Designing a minibinder against a bacterial pentapeptide repeat protein

Target, a bacterial pentapeptide repeat protein: MNIPEILSRYAAGQRDFRNINLIAANLRSVNLSGADLSGADLRGANLTKANFSHVNLSKAVLTGANLTETNLTSANLSDIDLNNVNLNLARLNGTIMPNGISSSLISK

Starting binder: MSPKEEFAEIVKEQEKEYGPLSALVLKKAIVLFAEKHGFTLKDWELLSEYREELNDLEEEGDGDPKSLPEEEKKFEQILELMEKIVKSR

The two are predicted to dock like this:
Amino acid sequence: MNIPEILSRYAAGQRDFRNINLIAANLRSVNLSGADLSGADLRGANLTKANFSHVNLSKAVLTGANLTETNLTSANLSDIDLNNVNLNLARLNGTIMPNGISSSLISK
Amino acid sequence: MSPKEEFAEIVKEQEKEYGPLSALVLKKAIVLFAEKHGFTLKDWELLSEYREELNDLEEEGDGDPKSLPEEEKKFEQILELMEKIVKSR
């Protein structure tokens, strides 16, 4: 499934994108708010300025992904390894962090 | 196998699946090479400009013959950078 197809399905109301392969995907500035991306492979994806508010990213793989200025408000990041993930200026209000606890916004 | 040769082999592997050299092929090869070598955030930052340029090329029409010289130029630049990153360790 490519990015235009994902966005078309999302616009049609689909929210279930579990375990999708998005390696190196260009998701800059896209809106996938509320989507279920649990288990997705997002290694090296560009998520800069994307709206991922309320997204379920539990168990996703994000190594090398760029989440600069990504909106992750109320997103679920449980069971993710955030090592080598760029979260600079990401919005993390109410976000469930990998340890399962919401944390305050920390700018890098 | 040298870092340049290793990266080139990964590019060849992606070409088998995704077609001839393109921005998409290079982006996927970068991710696979970087993970195999345990790239840190600093290593990923060295690639950030090239990765954004590849994203722009892909949006302009990946596989367009007009973009191929630029994609080949990026491939050569990335080969050199991959060798420098791995050898700096």

All structures and binding effects here are computed predictions, not laboratory measurements.

1. Q: What is the predicted binding outcome of the binder substitutions F39K + E45D?

A: A large reduction. In the starting binder, the backbone of loop residue F39 hydrogen-bonds to target N84, while E45 in helix 3 has no consistent partner on the target. The variant cannot be placed reliably. Lysine could make the same backbone bond, so the contacts alone do not explain the loss. The starting design remains the running best.

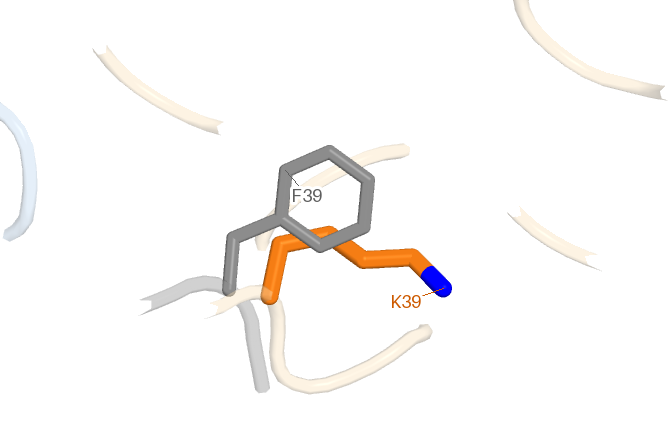
F39K, with no target residue near enough to draw; close-ups show the old side chain in gray, the new one in orange and target residues in blue. These views use one predicted model apiece and draw its polar contacts as dashes; the text goes by what most predictions agree on, which may be fewer bonds.

2. Q: Is the L41Y + N55G variant predicted to bind worse than the running best?

A: Yes, far worse. Both positions are in helix 3. L41 rests against target N84, V85 and N86 and bonds to N84 through its backbone, while N55 lies against target N26. The variant has no dependable binding pose. Tyrosine adds bulk, and glycine removes a side chain and can loosen a helix, so either could be responsible.

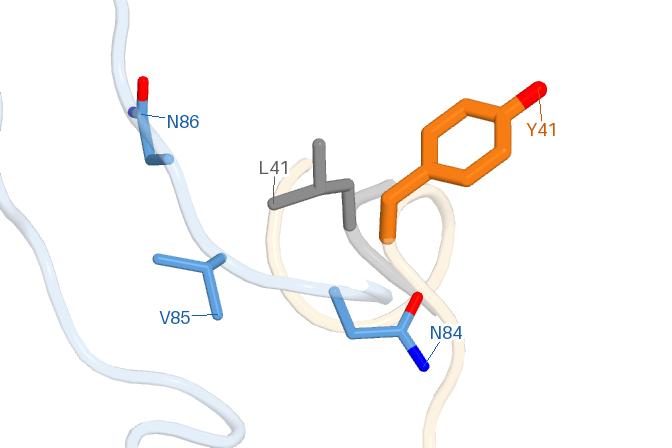
L41Y beside target N84, V85 and N86, with the variant overlaid on the earlier design's pose.

3. Q: Does V31T + N55H retain, exceed or fall short of the predicted binding of the running best?

A: It falls far short. V31, in helix 2, nestles against target I23, A24, R43 and G44. Threonine is similar in size but brings a hydroxyl to a spot that may prefer hydrocarbon, while histidine puts a ring where N55 meets target N26. No trustworthy pose emerges, and the two effects cannot be separated.

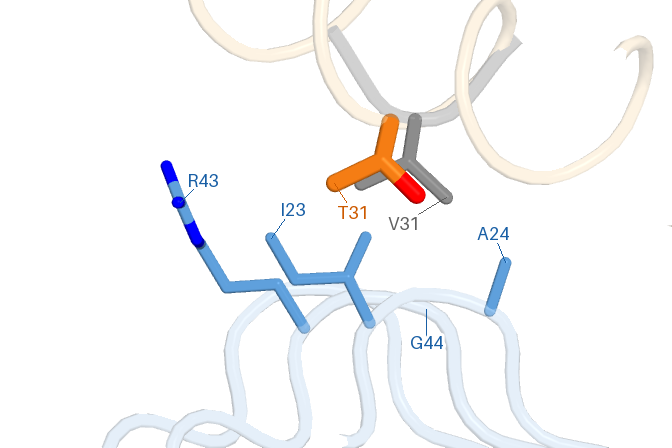
V31T beside target I23, A24, R43 and G44, with the variant overlaid on the earlier design's pose.

4. Q: Would F39Y + L41K strengthen the binder's modelled grip on the target?

A: No, it weakens the grip. F39 and L41 each make a backbone hydrogen bond to target N84, but Y39 and K41 only graze it. Leucine's packing on target V85 and N86 disappears, and binder R51 stops packing against target G44. Since backbone bonds are lost, the new side chains may shift this whole stretch of the binder.

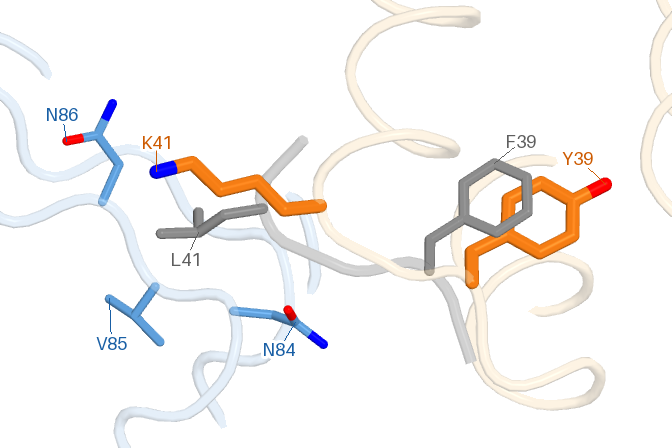
L41K and F39Y with target N84, V85 and N86.

5. Q: Would L41Q + N55D hurt the binder's predicted grip?

A: No, it would improve it. Q41 keeps the backbone bond to target N84, though it gives up leucine's packing. D55 still lies against target N26 and adds a hydrogen bond to target N46. Aspartate is close to asparagine in shape, and its negative charge plausibly suits a region near target R28. Neither substitution can be credited alone, and both are carried forward in the new running best.

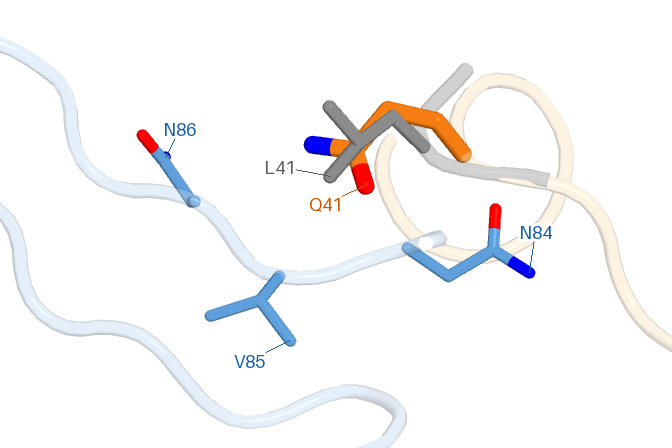
L41Q with target N84, V85 and N86.

6. Q: Could K27R + Q41L boost the binder's predicted affinity?

A: No, it likely reduces binding sharply. In helix 2, R27 keeps lysine's hydrogen bond to the backbone of target A24 and adds packing there. The restored L41 packs against target N84 and N86 but lacks the backbone bond that Q41 makes to N84. That bond may matter more than the added packing, although leucine makes it in the starting design, and arginine's bulk could also contribute.

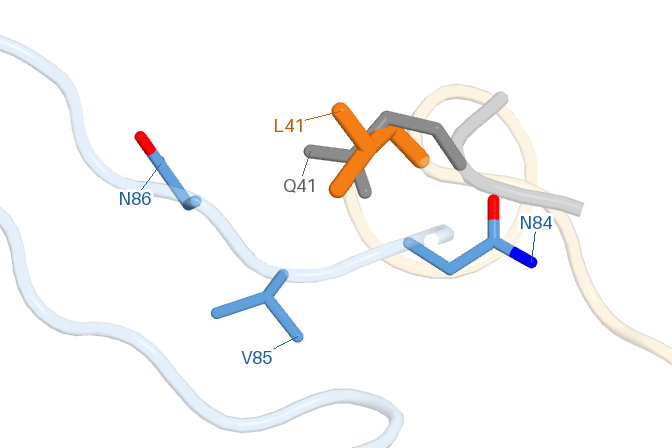
Q41L with target N84, V85 and N86.

7. Q: What is the predicted binding outcome of W44N?

A: A reduction. Binder W44, in helix 3, lies against target G64, where the absence of a side chain leaves room for a broad ring. The smaller asparagine makes no lasting contact. Binder R51 also loses its bond to the backbone of target G44, and binder E52 its salt bridge to target R28. This suggests that tryptophan helps seat the rest of the helix.

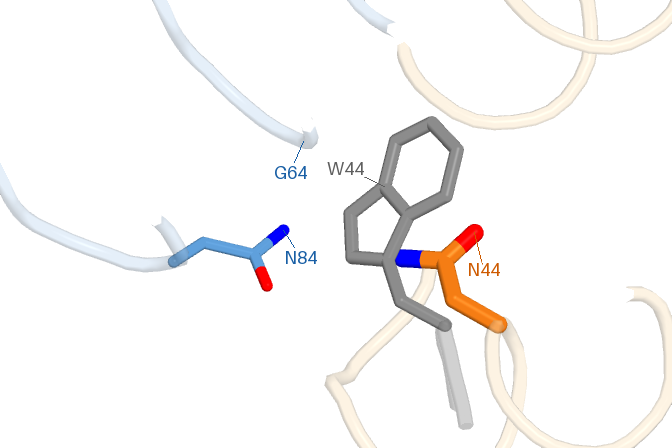
W44N with target G64 and N84.

8. Q: Is the E35H + D55A variant predicted to bind worse than the running best?

A: Yes, much worse. E35, in helix 2, packs against target R43 and forms a salt bridge with it, while D55 engages target N26 and N46. Histidine cannot supply the negative charge, and alanine has no side-chain group for hydrogen bonding. The variant's placement is uncertain, and the loss of either acid, or both, may be why.

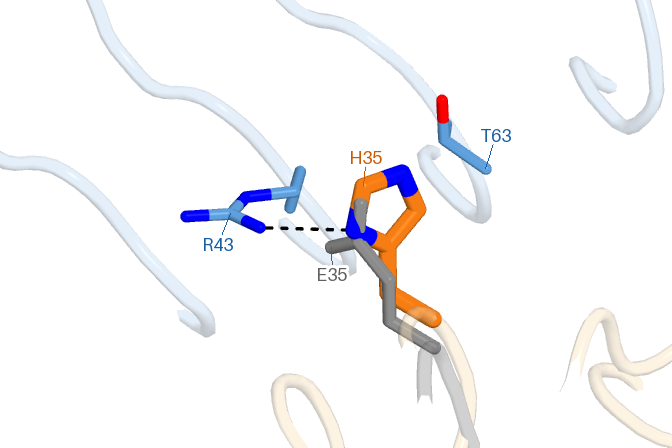
E35H with target R43 and T63.

9. Q: Does R51A + E59I retain, exceed or fall short of the computed binding of the running best?

A: It falls short by a wide margin. From helix 3, R51 hydrogen-bonds to the backbone of target G44 and G64, while E59 bonds to target N26 and forms a salt bridge with target R28. A51 makes no regular contact, and I59 merely brushes N26 and R28. Binder W44 gains packing on target N84, which apparently cannot make up for the lost polar interactions.

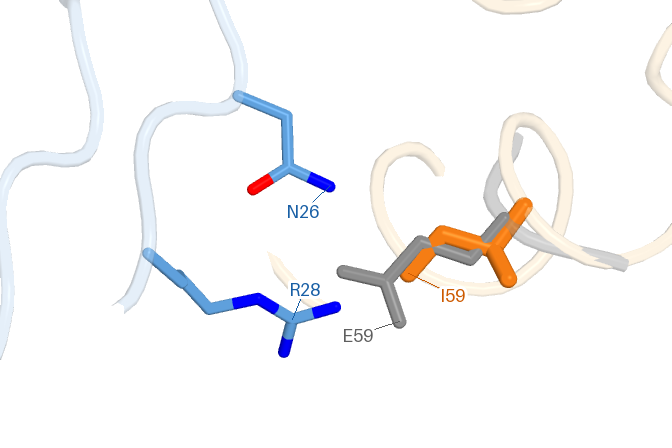
E59I with target N26 and R28.

10. Q: Would D55E strengthen the modelled grip?

A: No, it weakens the grip greatly. D55 fits against target N26 and bonds to target N46. Glutamate has the same charge and just one more methylene group, yet the variant finds no convincing pose. Because this substitution stands alone, it shows that charge is not enough here. The longer side chain probably cannot fit the same arrangement.

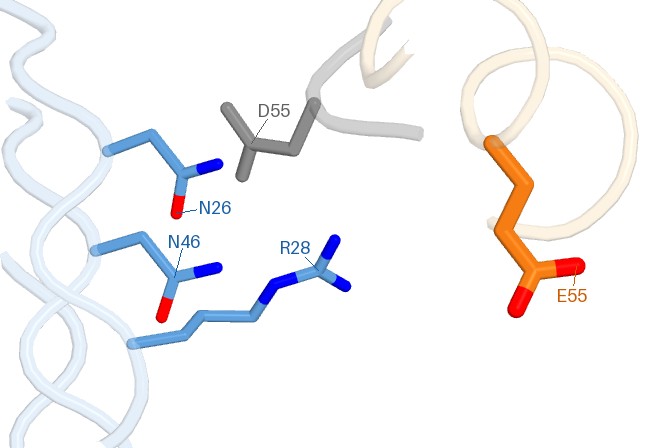
D55E beside target N26, R28 and N46, with the variant overlaid on the earlier design's pose.

11. Q: Would Q41N hurt the predicted grip?

A: No, binding should hold steady. N41 preserves the backbone bond to target N84, packs against that residue and adds a hydrogen bond to the backbone of target V85. These additions bring no clear gain, so either amide seems acceptable. The running best keeps Q41.

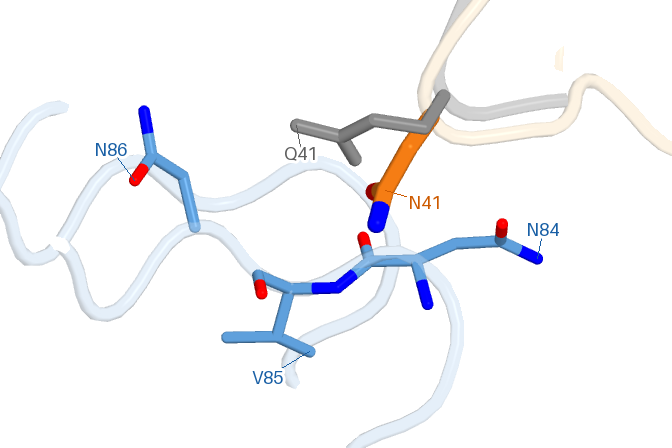
Q41N with target N84, V85 and N86.

12. Q: Could K27L boost predicted affinity?

A: No, it likely reduces binding a great deal. K27 hydrogen-bonds to the backbone of target A24. Leucine's side chain cannot do this and hardly reaches A24. Binder R51 also rearranges, losing its bond to the backbone of target G64 while gaining bonds to the backbone of target A24 and A25 and packing on target N46. Lysine may therefore help hold the binder in register.

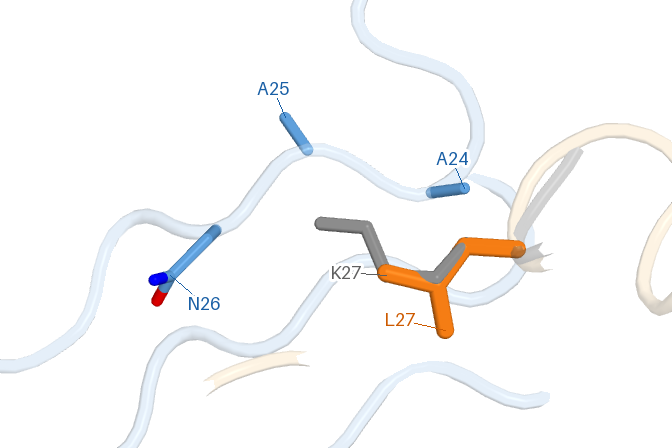
K27L with target A24, A25 and N26.

13. Q: What is the predicted binding outcome of M82L?

A: No meaningful shift. Position 82 is in helix 4 of the binder, and neither methionine nor leucine keeps contact with the target. Exchanging similar hydrophobic side chains away from the interface probably disturbs little. M82 stays in the running best.

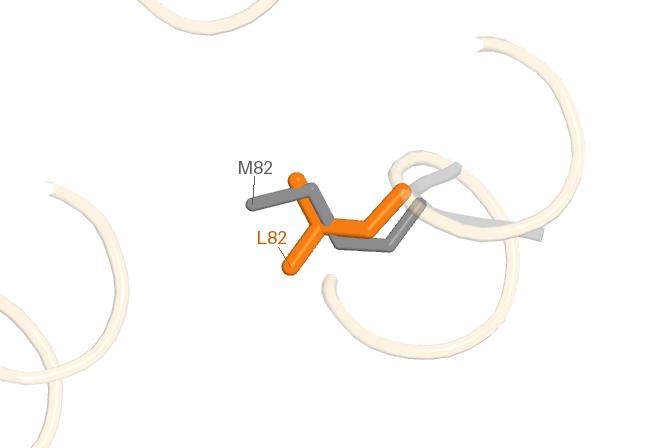
M82L, with no target residue near enough to draw.

14. Q: Is the E35D variant predicted to bind worse than the running best?

A: No, it is better. Like glutamate, D35 packs against target R43 and forms a salt bridge with it, so the contacts do not explain the gain. One possibility is that the shorter acid gives up less flexibility on binding. D35 joins Q41 and D55 in the new running best.

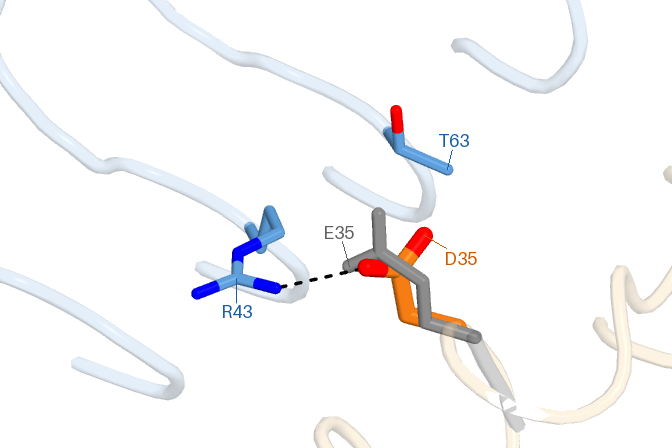
E35D with target R43 and T63.

15. Q: Does L32E + R51Q retain, exceed or fall short of the predicted binding of the running best?

A: It falls far short. L32, in helix 2, only skims target I23 and R43, and E32 has no persistent contact. Q51, shorter than arginine and uncharged, scarcely meets target G44 and loses the bonds to the G44 and G64 backbone. Binder V31 also stops packing on G44. As in trial 9, replacing R51 accompanies a large loss, but again a second substitution may share the blame.

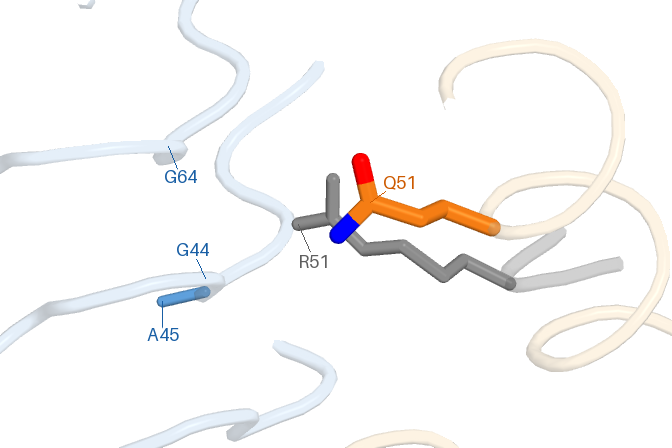
R51Q with target G44, A45 and G64.

16. Q: Would D35W + F39L strengthen the modelled grip?

A: No, it weakens the grip severely. W35 packs against target R43 and T63 but cannot form aspartate's salt bridge. F39 makes only glancing contact with target N84 in the running best, as does L39 in the variant. Binder Q41 and W44 both gain packing on N84. The missing salt bridge is a plausible cause, though an effect of F39L cannot be excluded.

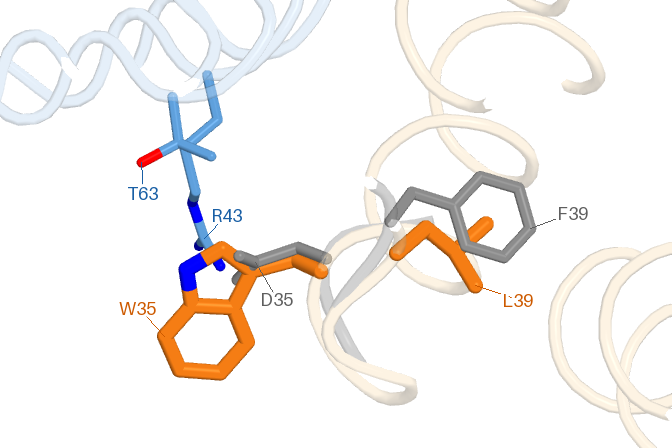
D35W and F39L with target R43 and T63.

The overall best design comes from trial 14 and carries E35D + L41Q + N55D. It is predicted to bind far better than the starting design, with a confidently modelled interface.

Final binder: MSPKEEFAEIVKEQEKEYGPLSALVLKKAIVLFADKHGFTQKDWELLSEYREELDDLEEEGDGDPKSLPEEEKKFEQILELMEKIVKSR

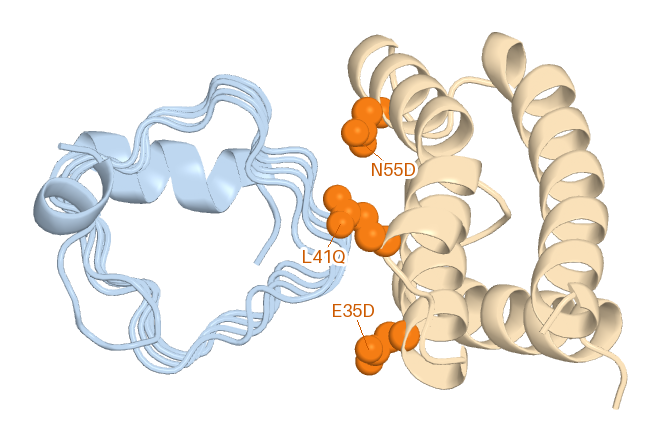
The whole final complex, with the target in pale blue, the binder in pale orange and side chains that differ from the start as orange spheres.

On this target's largely polar loops, the predictions favor acids facing the arginines and hydrogen-bond donors that reach exposed backbone. In binder helix 2, that means K27 and K28 bonding to the backbone of target A24 and I23, respectively, and an acid at 35 for target R43, preferably aspartate. The compact V31 supplies packing against target I23, A24, R43 and G44.

In binder helix 3, the predictions favor glutamine or asparagine at 41, keeping the backbone bond to target N84, and the large ring of W44 over target G64. R51 reaches the backbone of target G44 and G64, the short acid D55 fits by target N26 and N46, and D56 and E59 pair with target R28. Support for V31, R51 and E59 comes from contacts and paired substitutions, while K28 and D56 are never varied.

The predictions argue most directly against leucine at binder position 27, asparagine at 44 and glutamate at 55. They also discourage trading hydrogen bonds or salt bridges for extra packing. Even the right charge needs the right reach: at both 35 and 55, the shorter acid is predicted to bind better.